# Nanobody variants against a Nocardia DUF222 domain-containing protein

This site on a DUF222 domain-containing protein from Nocardia posed a mixed chemical problem. Its strands displayed small nonpolar side chains among charged ones, so a binder had to cover the former without burying the latter unpaired. All structures here were modelled rather than measured, and every effect on binding should be read as a prediction.

Target sequence: MEQARVAAERSLRVALEVLDRRRAVSQLDALADSSTVAAVRTLVRADLVPSRELGAAVLAVVHIVMVDERSAEICARYLRGSRRLALAARIERCGPRGWRLTALRIS

Starting nanobody (VHH): EVQLVESGGGLVQPGGSLTLSCAASGFTFSGANFAWYRQAPGKKRELVAFILTRGGIDYMDSVKGRFTISRDNAKNSVYLQMNSLRAEDTAVYYCAAMDRRFRPLSWGQGTLVTVSS

This is the structural model for those sequences.
Amino acid sequence: MEQARVAAERSLRVALEVLDRRRAVSQLDALADSSTVAAVRTLVRADLVPSRELGAAVLAVVHIVMVDERSAEICARYLRGSRRLALAARIERCGPRGWRLTALRIS
Amino acid sequence: EVQLVESGGGLVQPGGSLTLSCAASGFTFSGANFAWYRQAPGKKRELVAFILTRGGIDYMDSVKGRFTISRDNAKNSVYLQMNSLRAEDTAVYYCAAMDRRFRPLSWGQGTLVTVSS
Repeated sequence: MEQARVAAERSLRVALEVLDRRRAVSQLDALADSSTVAAVRTLVRADLVPSRELGAAVLAVVHIVMVDERSAEICARYLRGSRRLALAARIERCGPRGWRLTALRIS
Repeated sequence: EVQLVESGGGLVQPGGSLTLSCAASGFTFSGANFAWYRQAPGKKRELVAFILTRGGIDYMDSVKGRFTISRDNAKNSVYLQMNSLRAEDTAVYYCAAMDRRFRPLSWGQGTLVTVSS
């Protein structure tokens, strides 16, 4: 749980910064699987990130539930200005490199 | 054949309550993530609540504290209990199923909820 939570919080903060164009998409390569990185890249390139005009995304509440010893589901809230927004994610332990995001859904 | 069938919509007065149901078939229910969306006339479809395979839940701010999403894996069903209903909750409500990577599997056809005096 604790290792997964630390990894989830770090990975989500980086993902939100990438979605805001405050970090390069390549900075997710170590933190997310290839399909998740591709999905984020598409959102950024097509300007499809919701509510960006409201301000920079700031991660707030992270709820994590272990599915098994190698995977967890995440419900999280983030802020853009005064708006509270939701996301869902999945993180999996992938070999010796530790935990990676394997799914991300931004609302 | 993947199917989601919503039911339980209707006309209700402000402050009233309503329970929506979504019966699912044609896929492994316990391995899917579910969401309720709604669409009011002339508006974009919006997320209301979601529930993950292990019971992780969240809601849009305007319904938090009033709505409760739940799932019953034995009955292959997802529910939305709606309390303290307001006129702005009037919409067609849709059940959606997604895989573990949040890719869409299916949408229901919707059930109408009307909140009016």

Numbering is sequential along each chain and follows no antibody scheme. The starting nanobody engaged the site mainly through CDR2 and CDR3. Each variant was made from, and compared with, the best design so far.

1. R54→K + F102→A changed both loops. In CDR2, R54 had lain against target V65, V67 and E73, hydrogen bonding to the last two; in CDR3, F102 had covered target A88, A89, A103 and R105. The variant ranked far lower and had no reliable pose. Losing the ring was a plausible cause, but the substitutions were not separated.

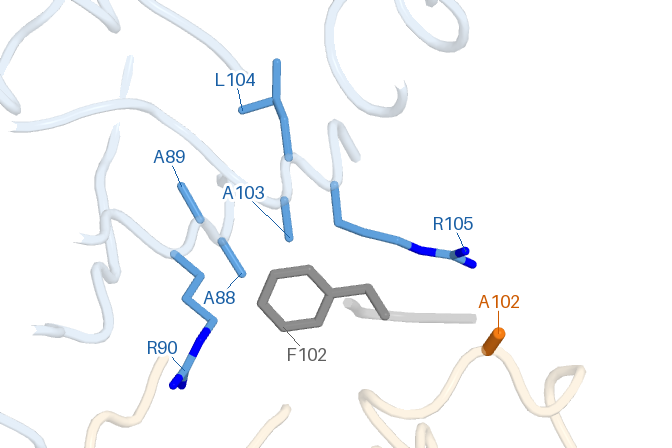
F102→A beside target A88, A89, A103 and R105, with the old side chain gray, the new one orange and target residues blue. The close-ups each come from a single predicted structure, whose polar contacts are dashed; the discussion ignores those that don't recur across predictions.

2. F102→Y added a hydroxyl to the CDR3 ring that rested on target A88, A89, A103 and R105. The calculation strongly disfavored it. The binder could not be placed with confidence, but this alanine-rich patch may have offered a hydroxyl neither room nor a partner.

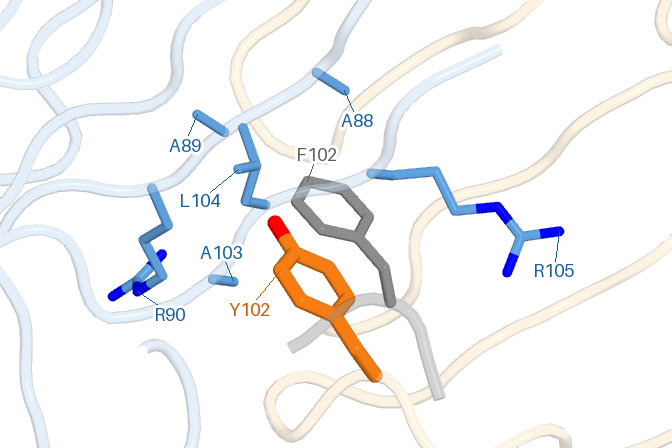
F102→Y with target A88, A89, A103 and R105.

3. L52→F put an aromatic ring in CDR2, where leucine had contacted target E73 and C75. This variant ranked lower. Its geometry was uncertain; a rigid ring probably fitted the space less well than the smaller, branched leucine.

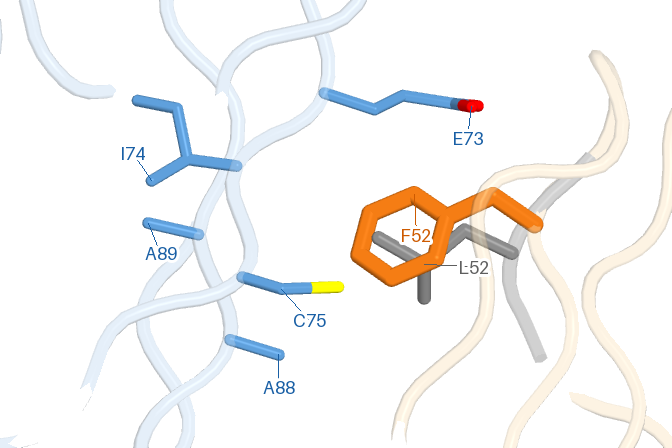
L52→F near target E73, I74 and C75.

4. T53→Y replaced a CDR2 threonine that had hydrogen bonded to target E73 through both backbone and side chain. The modelled interaction got much weaker, and no dependable pose emerged. Tyrosine holds its hydroxyl far from the backbone, likely too far to reproduce that grip.

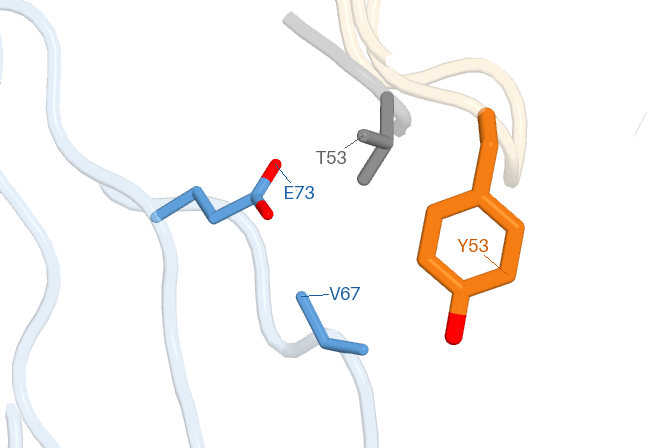
T53→Y beside target V67 and E73.

5. L52→G + G56→E, both in CDR2, removed the leucine lying on target E73 and C75 and replaced a glycine that had grazed target C75. The pair was predicted to destabilize the complex severely, leaving its arrangement unclear. Lost packing or an added acid near target E73 could have been responsible.

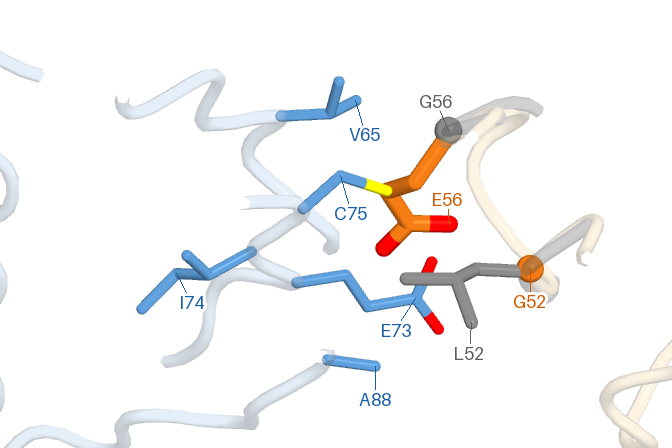
L52→G + G56→E with target V65, E73 and C75.

6. L52→Y + T53→R enlarged neighboring CDR2 residues, the first packed against target E73 and C75 and the second hydrogen bonded to that glutamate. The result ranked far lower. No trustworthy contacts could be assigned, though crowding may have outweighed any attraction between arginine and glutamate.

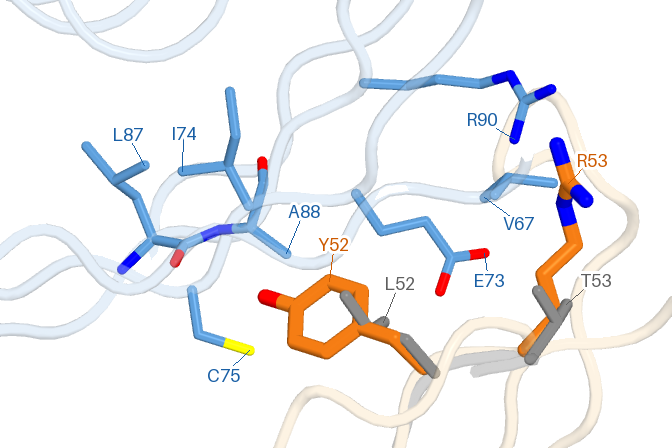
L52→Y + T53→R near target V67, E73 and C75.

7. R100→D + R101→Y altered CDR3. R100 had lain against the like-charged target R90, while R101 had formed a salt bridge with target D33, hydrogen bonded to target S35 and the T102 backbone, and touched target A103. The variant was heavily disfavored, with no convincing pose. Any benefit of an acid near target R90 may have been outweighed by losing the R101 network.

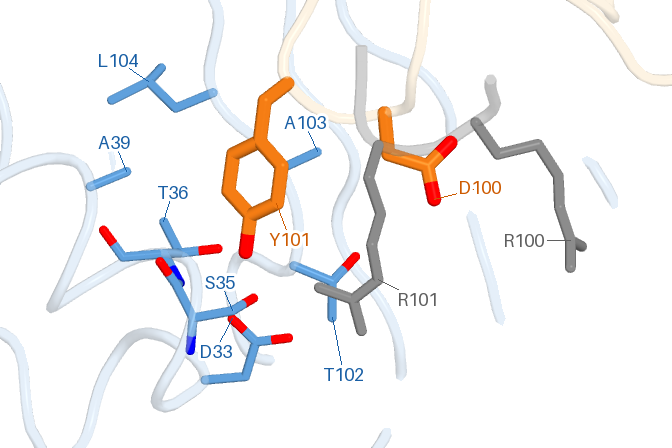
R100→D + R101→Y with target D33, S35, T102 and A103.

8. R54→A shortened the CDR2 arginine that had reached across target V65, V67 and E73 and bonded to the V67 backbone. The variant ranked higher and became the best design so far. Alanine kept contact with target V65 and the backbone hydrogen bond to target E73. The reduced contacts did not explain the gain; perhaps confining a long, charged side chain beside valines had cost more than it returned.

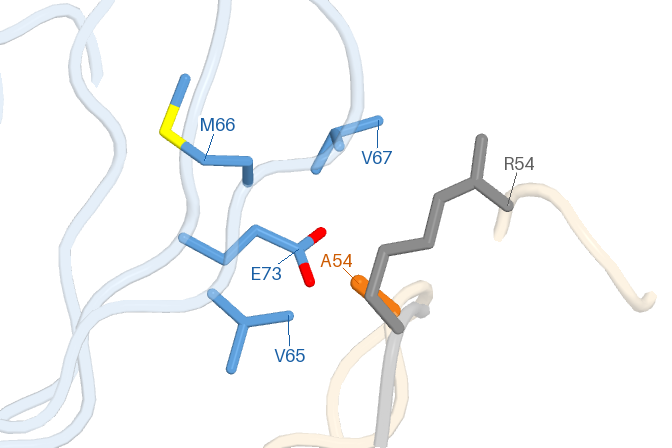
R54→A beside target V65, V67 and E73.

9. T53→S + I57→S trimmed the CDR2 threonine bonded to target E73 and an isoleucine that only brushed target C75. The modelled interaction got stronger, and both were carried forward. S53 preserved the backbone and side-chain hydrogen bonds, while S57 remained peripheral. With contacts essentially unchanged, the cause was unclear, and neither substitution could be credited alone.

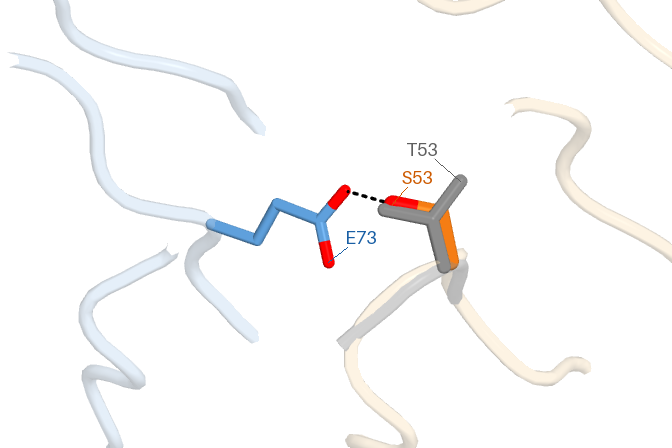
T53→S next to target E73.

10. N33→F introduced a ring in CDR1, where asparagine had scarcely reached target E73. The calculation favored the substitution, and it was kept. F33 lay against that glutamate, probably adding nonpolar contact along its methylene groups while leaving the carboxylate available to CDR2.

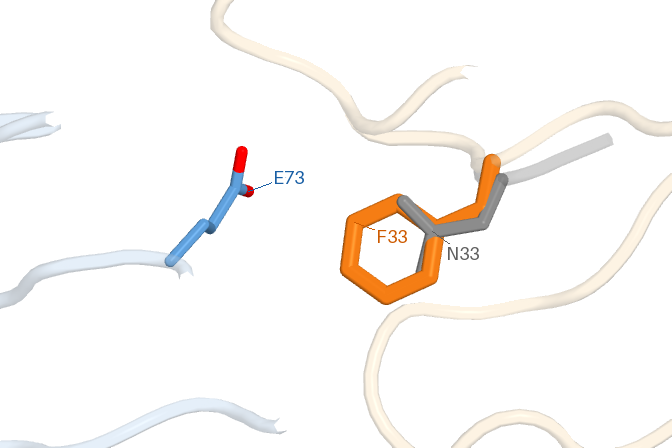
N33→F next to target E73.

11. S57→R placed a long, positive side chain at a CDR2 position in marginal contact with target C75. The ranking was essentially unchanged, so serine stayed. Arginine made the same glancing contact, suggesting that this side chain contributed little to the interface.

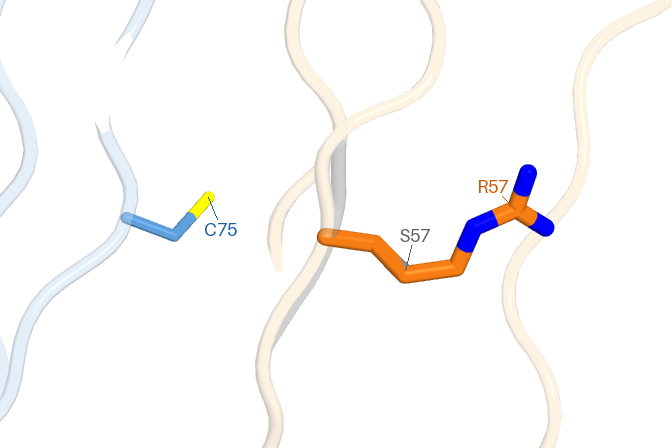
S57→R near target C75.

12. D58→Y exchanged the CDR2 aspartate that had formed a salt bridge with target R77. The change was predicted to destabilize the complex. Tyrosine settled against target A86 instead, and contact with so small a side chain apparently did not repay the lost charge pair.

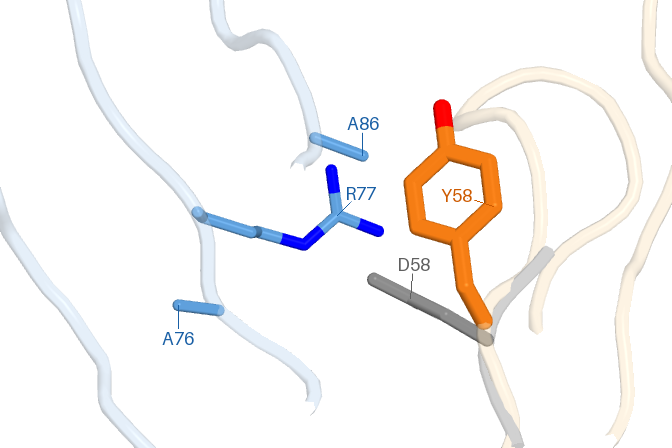
D58→Y with target A76, R77 and A86.

13. R100→L removed the charge from the CDR3 residue lying against target R90. The variant ranked far lower. Leucine only skimmed target R90 and A103. Arginines can stack despite their like charges, so the original packing may have been worth more than relief from repulsion.

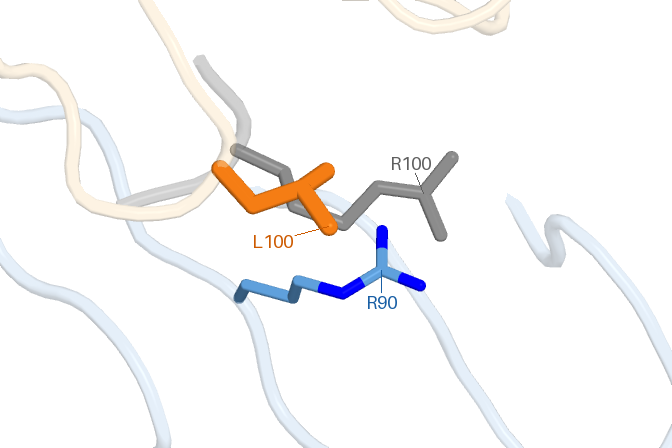
R100→L beside target R90.

14. S53→Y + S57→I enlarged the CDR2 serines, of which the first had hydrogen bonded to target E73 and the second had hardly met target C75. The calculation strongly disfavored the pair and gave no reliable placement. Tyrosine was the likelier cause, since it had fared similarly alone in variant 4.

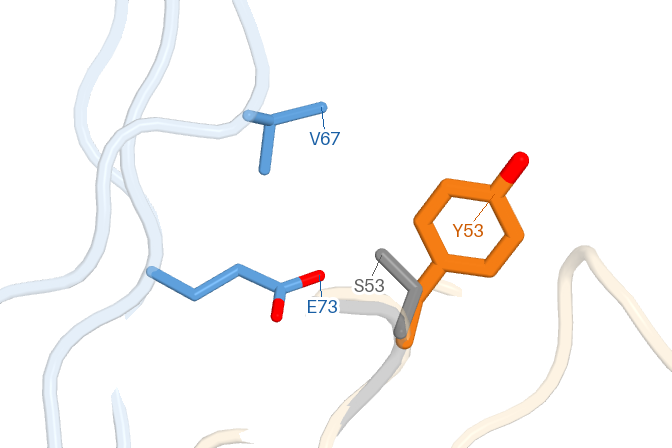
S53→Y with target V67 and E73.

15. A54→M + F102→Q changed the CDR2 alanine beside target V65 and E73, along with the CDR3 ring covering target A88, A89 and A103 through R105. The modelled interaction became far weaker, and the pose was doubtful. Losing phenylalanine fitted the pattern of variants 1 and 2, although methionine could have contributed.

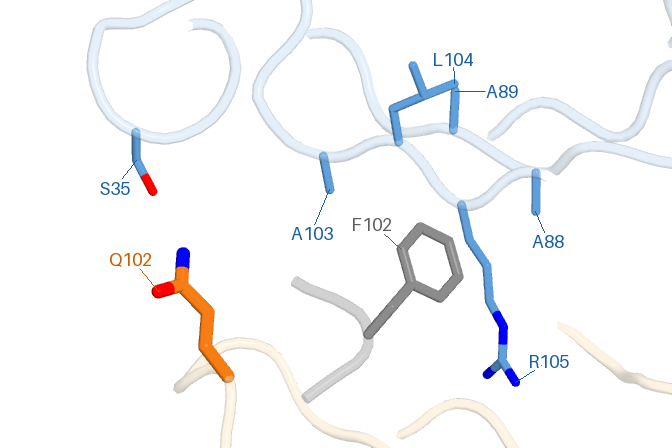
F102→Q among target A88, A89, A103, L104 and R105.

16. Y59→P replaced a CDR2 residue whose backbone had hydrogen bonded to target R77. It ranked lower. That bond survived, binder D58 and M60 gained contact with target C75 and A86 respectively, and binder K64 no longer sat near the like-charged target R77. These changes did not account for the decline; proline may have strained the binder's backbone.

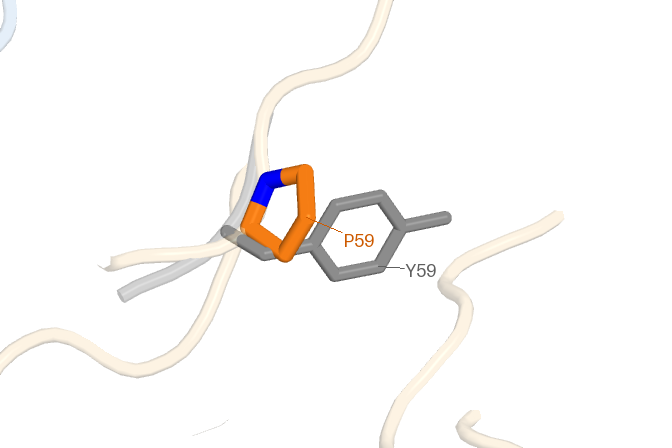
Y59→P, with no target residue close enough to be drawn.

17. F33→R put a positive charge in CDR1, where the ring had rested on target E73. This was predicted to destabilize the complex greatly. Arginine kept the packing and formed a salt bridge with target E73, but also approached target R90. Binder L52 and R101 gained contact with target I74 and A103, while binder A54 and Y59 lost their backbone hydrogen bonds to target E73 and R77. Repulsion and a disturbed CDR2 probably outweighed the new charge pair.

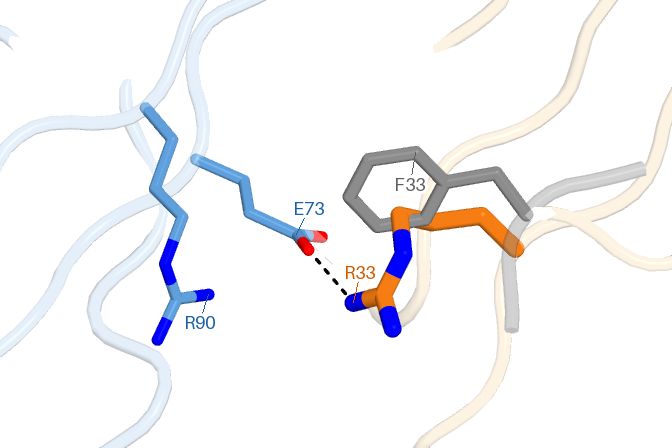
F33→R with target E73 and R90.

18. F50→M + G56→L redistributed bulk in CDR2, where F50 had contacted target C75 and A88, and G56 had just reached target V65 and C75. The pair ranked higher and was carried forward. M50 lay against target R105, L56 spread across target H63, V65, I74 and C75, and binder D58 gained contact with target C75. Leucine's coverage of this largely nonpolar patch was a plausible reason, but neither substitution was tested alone.

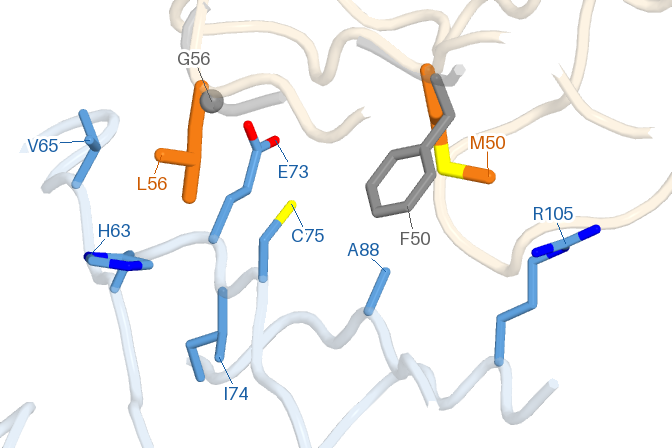
F50→M + G56→L with target H63, V65, I74, C75, A88 and R105.

19. L52→Y enlarged the CDR2 leucine seated on target E73 and C75. The modelled interaction got much weaker. Tyrosine kept those contacts, reached target I74 and A88, and hydrogen bonded to the I74 backbone. However, binder L56 lost contact with target H63 and I74, and framework D61 lost its salt bridge with target R77. The ring seemed to gain local contacts at the expense of the wider fit.

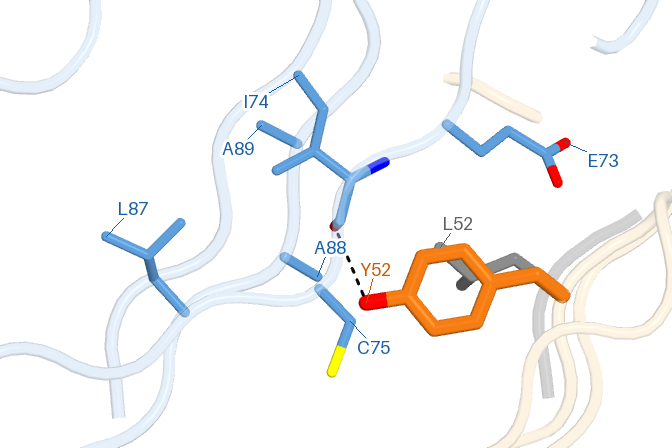
L52→Y among target E73, I74, C75 and A88.

The best design overall was variant 18, which carried N33→F + F50→M + T53→S + R54→A + G56→L + I57→S. It ranked far higher than the start, and its interface was predicted with confidence.

Final sequence: EVQLVESGGGLVQPGGSLTLSCAASGFTFSGAFFAWYRQAPGKKRELVAMILSAGLSDYMDSVKGRFTISRDNAKNSVYLQMNSLRAEDTAVYYCAAMDRRFRPLSWGQGTLVTVSS

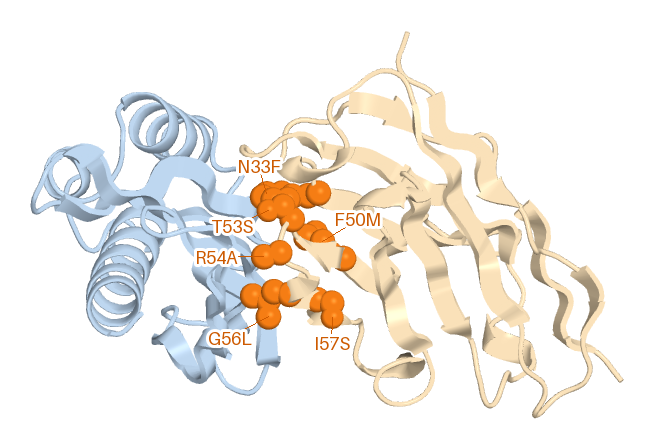
The final complex, with the target pale blue, the binder pale orange and side chains that differ from the start as orange spheres.

For this target, the predictions favored a close CDR2 fit around target E73 and C75. That meant leucine at binder position 52, a small hydroxyl-bearing residue at 53 and alanine rather than arginine at 54, with the backbones of 53 and 54 bonded to the glutamate and phenylalanine at 33 alongside it. Leucine at 56, covering the patch around target V65 and I74, was favored together with methionine at 50. Position 57 accepted serine or arginine about equally.

In CDR3, the calculations preferred phenylalanine at 102 over the target's alanines and arginine at 100 against target R90. They also preferred aspartate at 58, paired with target R77. Other polar links in the model joined binder R101 to target D33 and S35, framework D61 to target R77, and framework Y37 to target R105, though none of these was tested in isolation.

The predictions argued against aromatic residues at binder positions 52, 53 and 58, arginine at 33, proline at 59, leucine at 100 and even an added hydroxyl at 102. They favored adding nonpolar contact where the existing backbone hydrogen bonds to target E73 and salt bridges to target R77 could stay in place.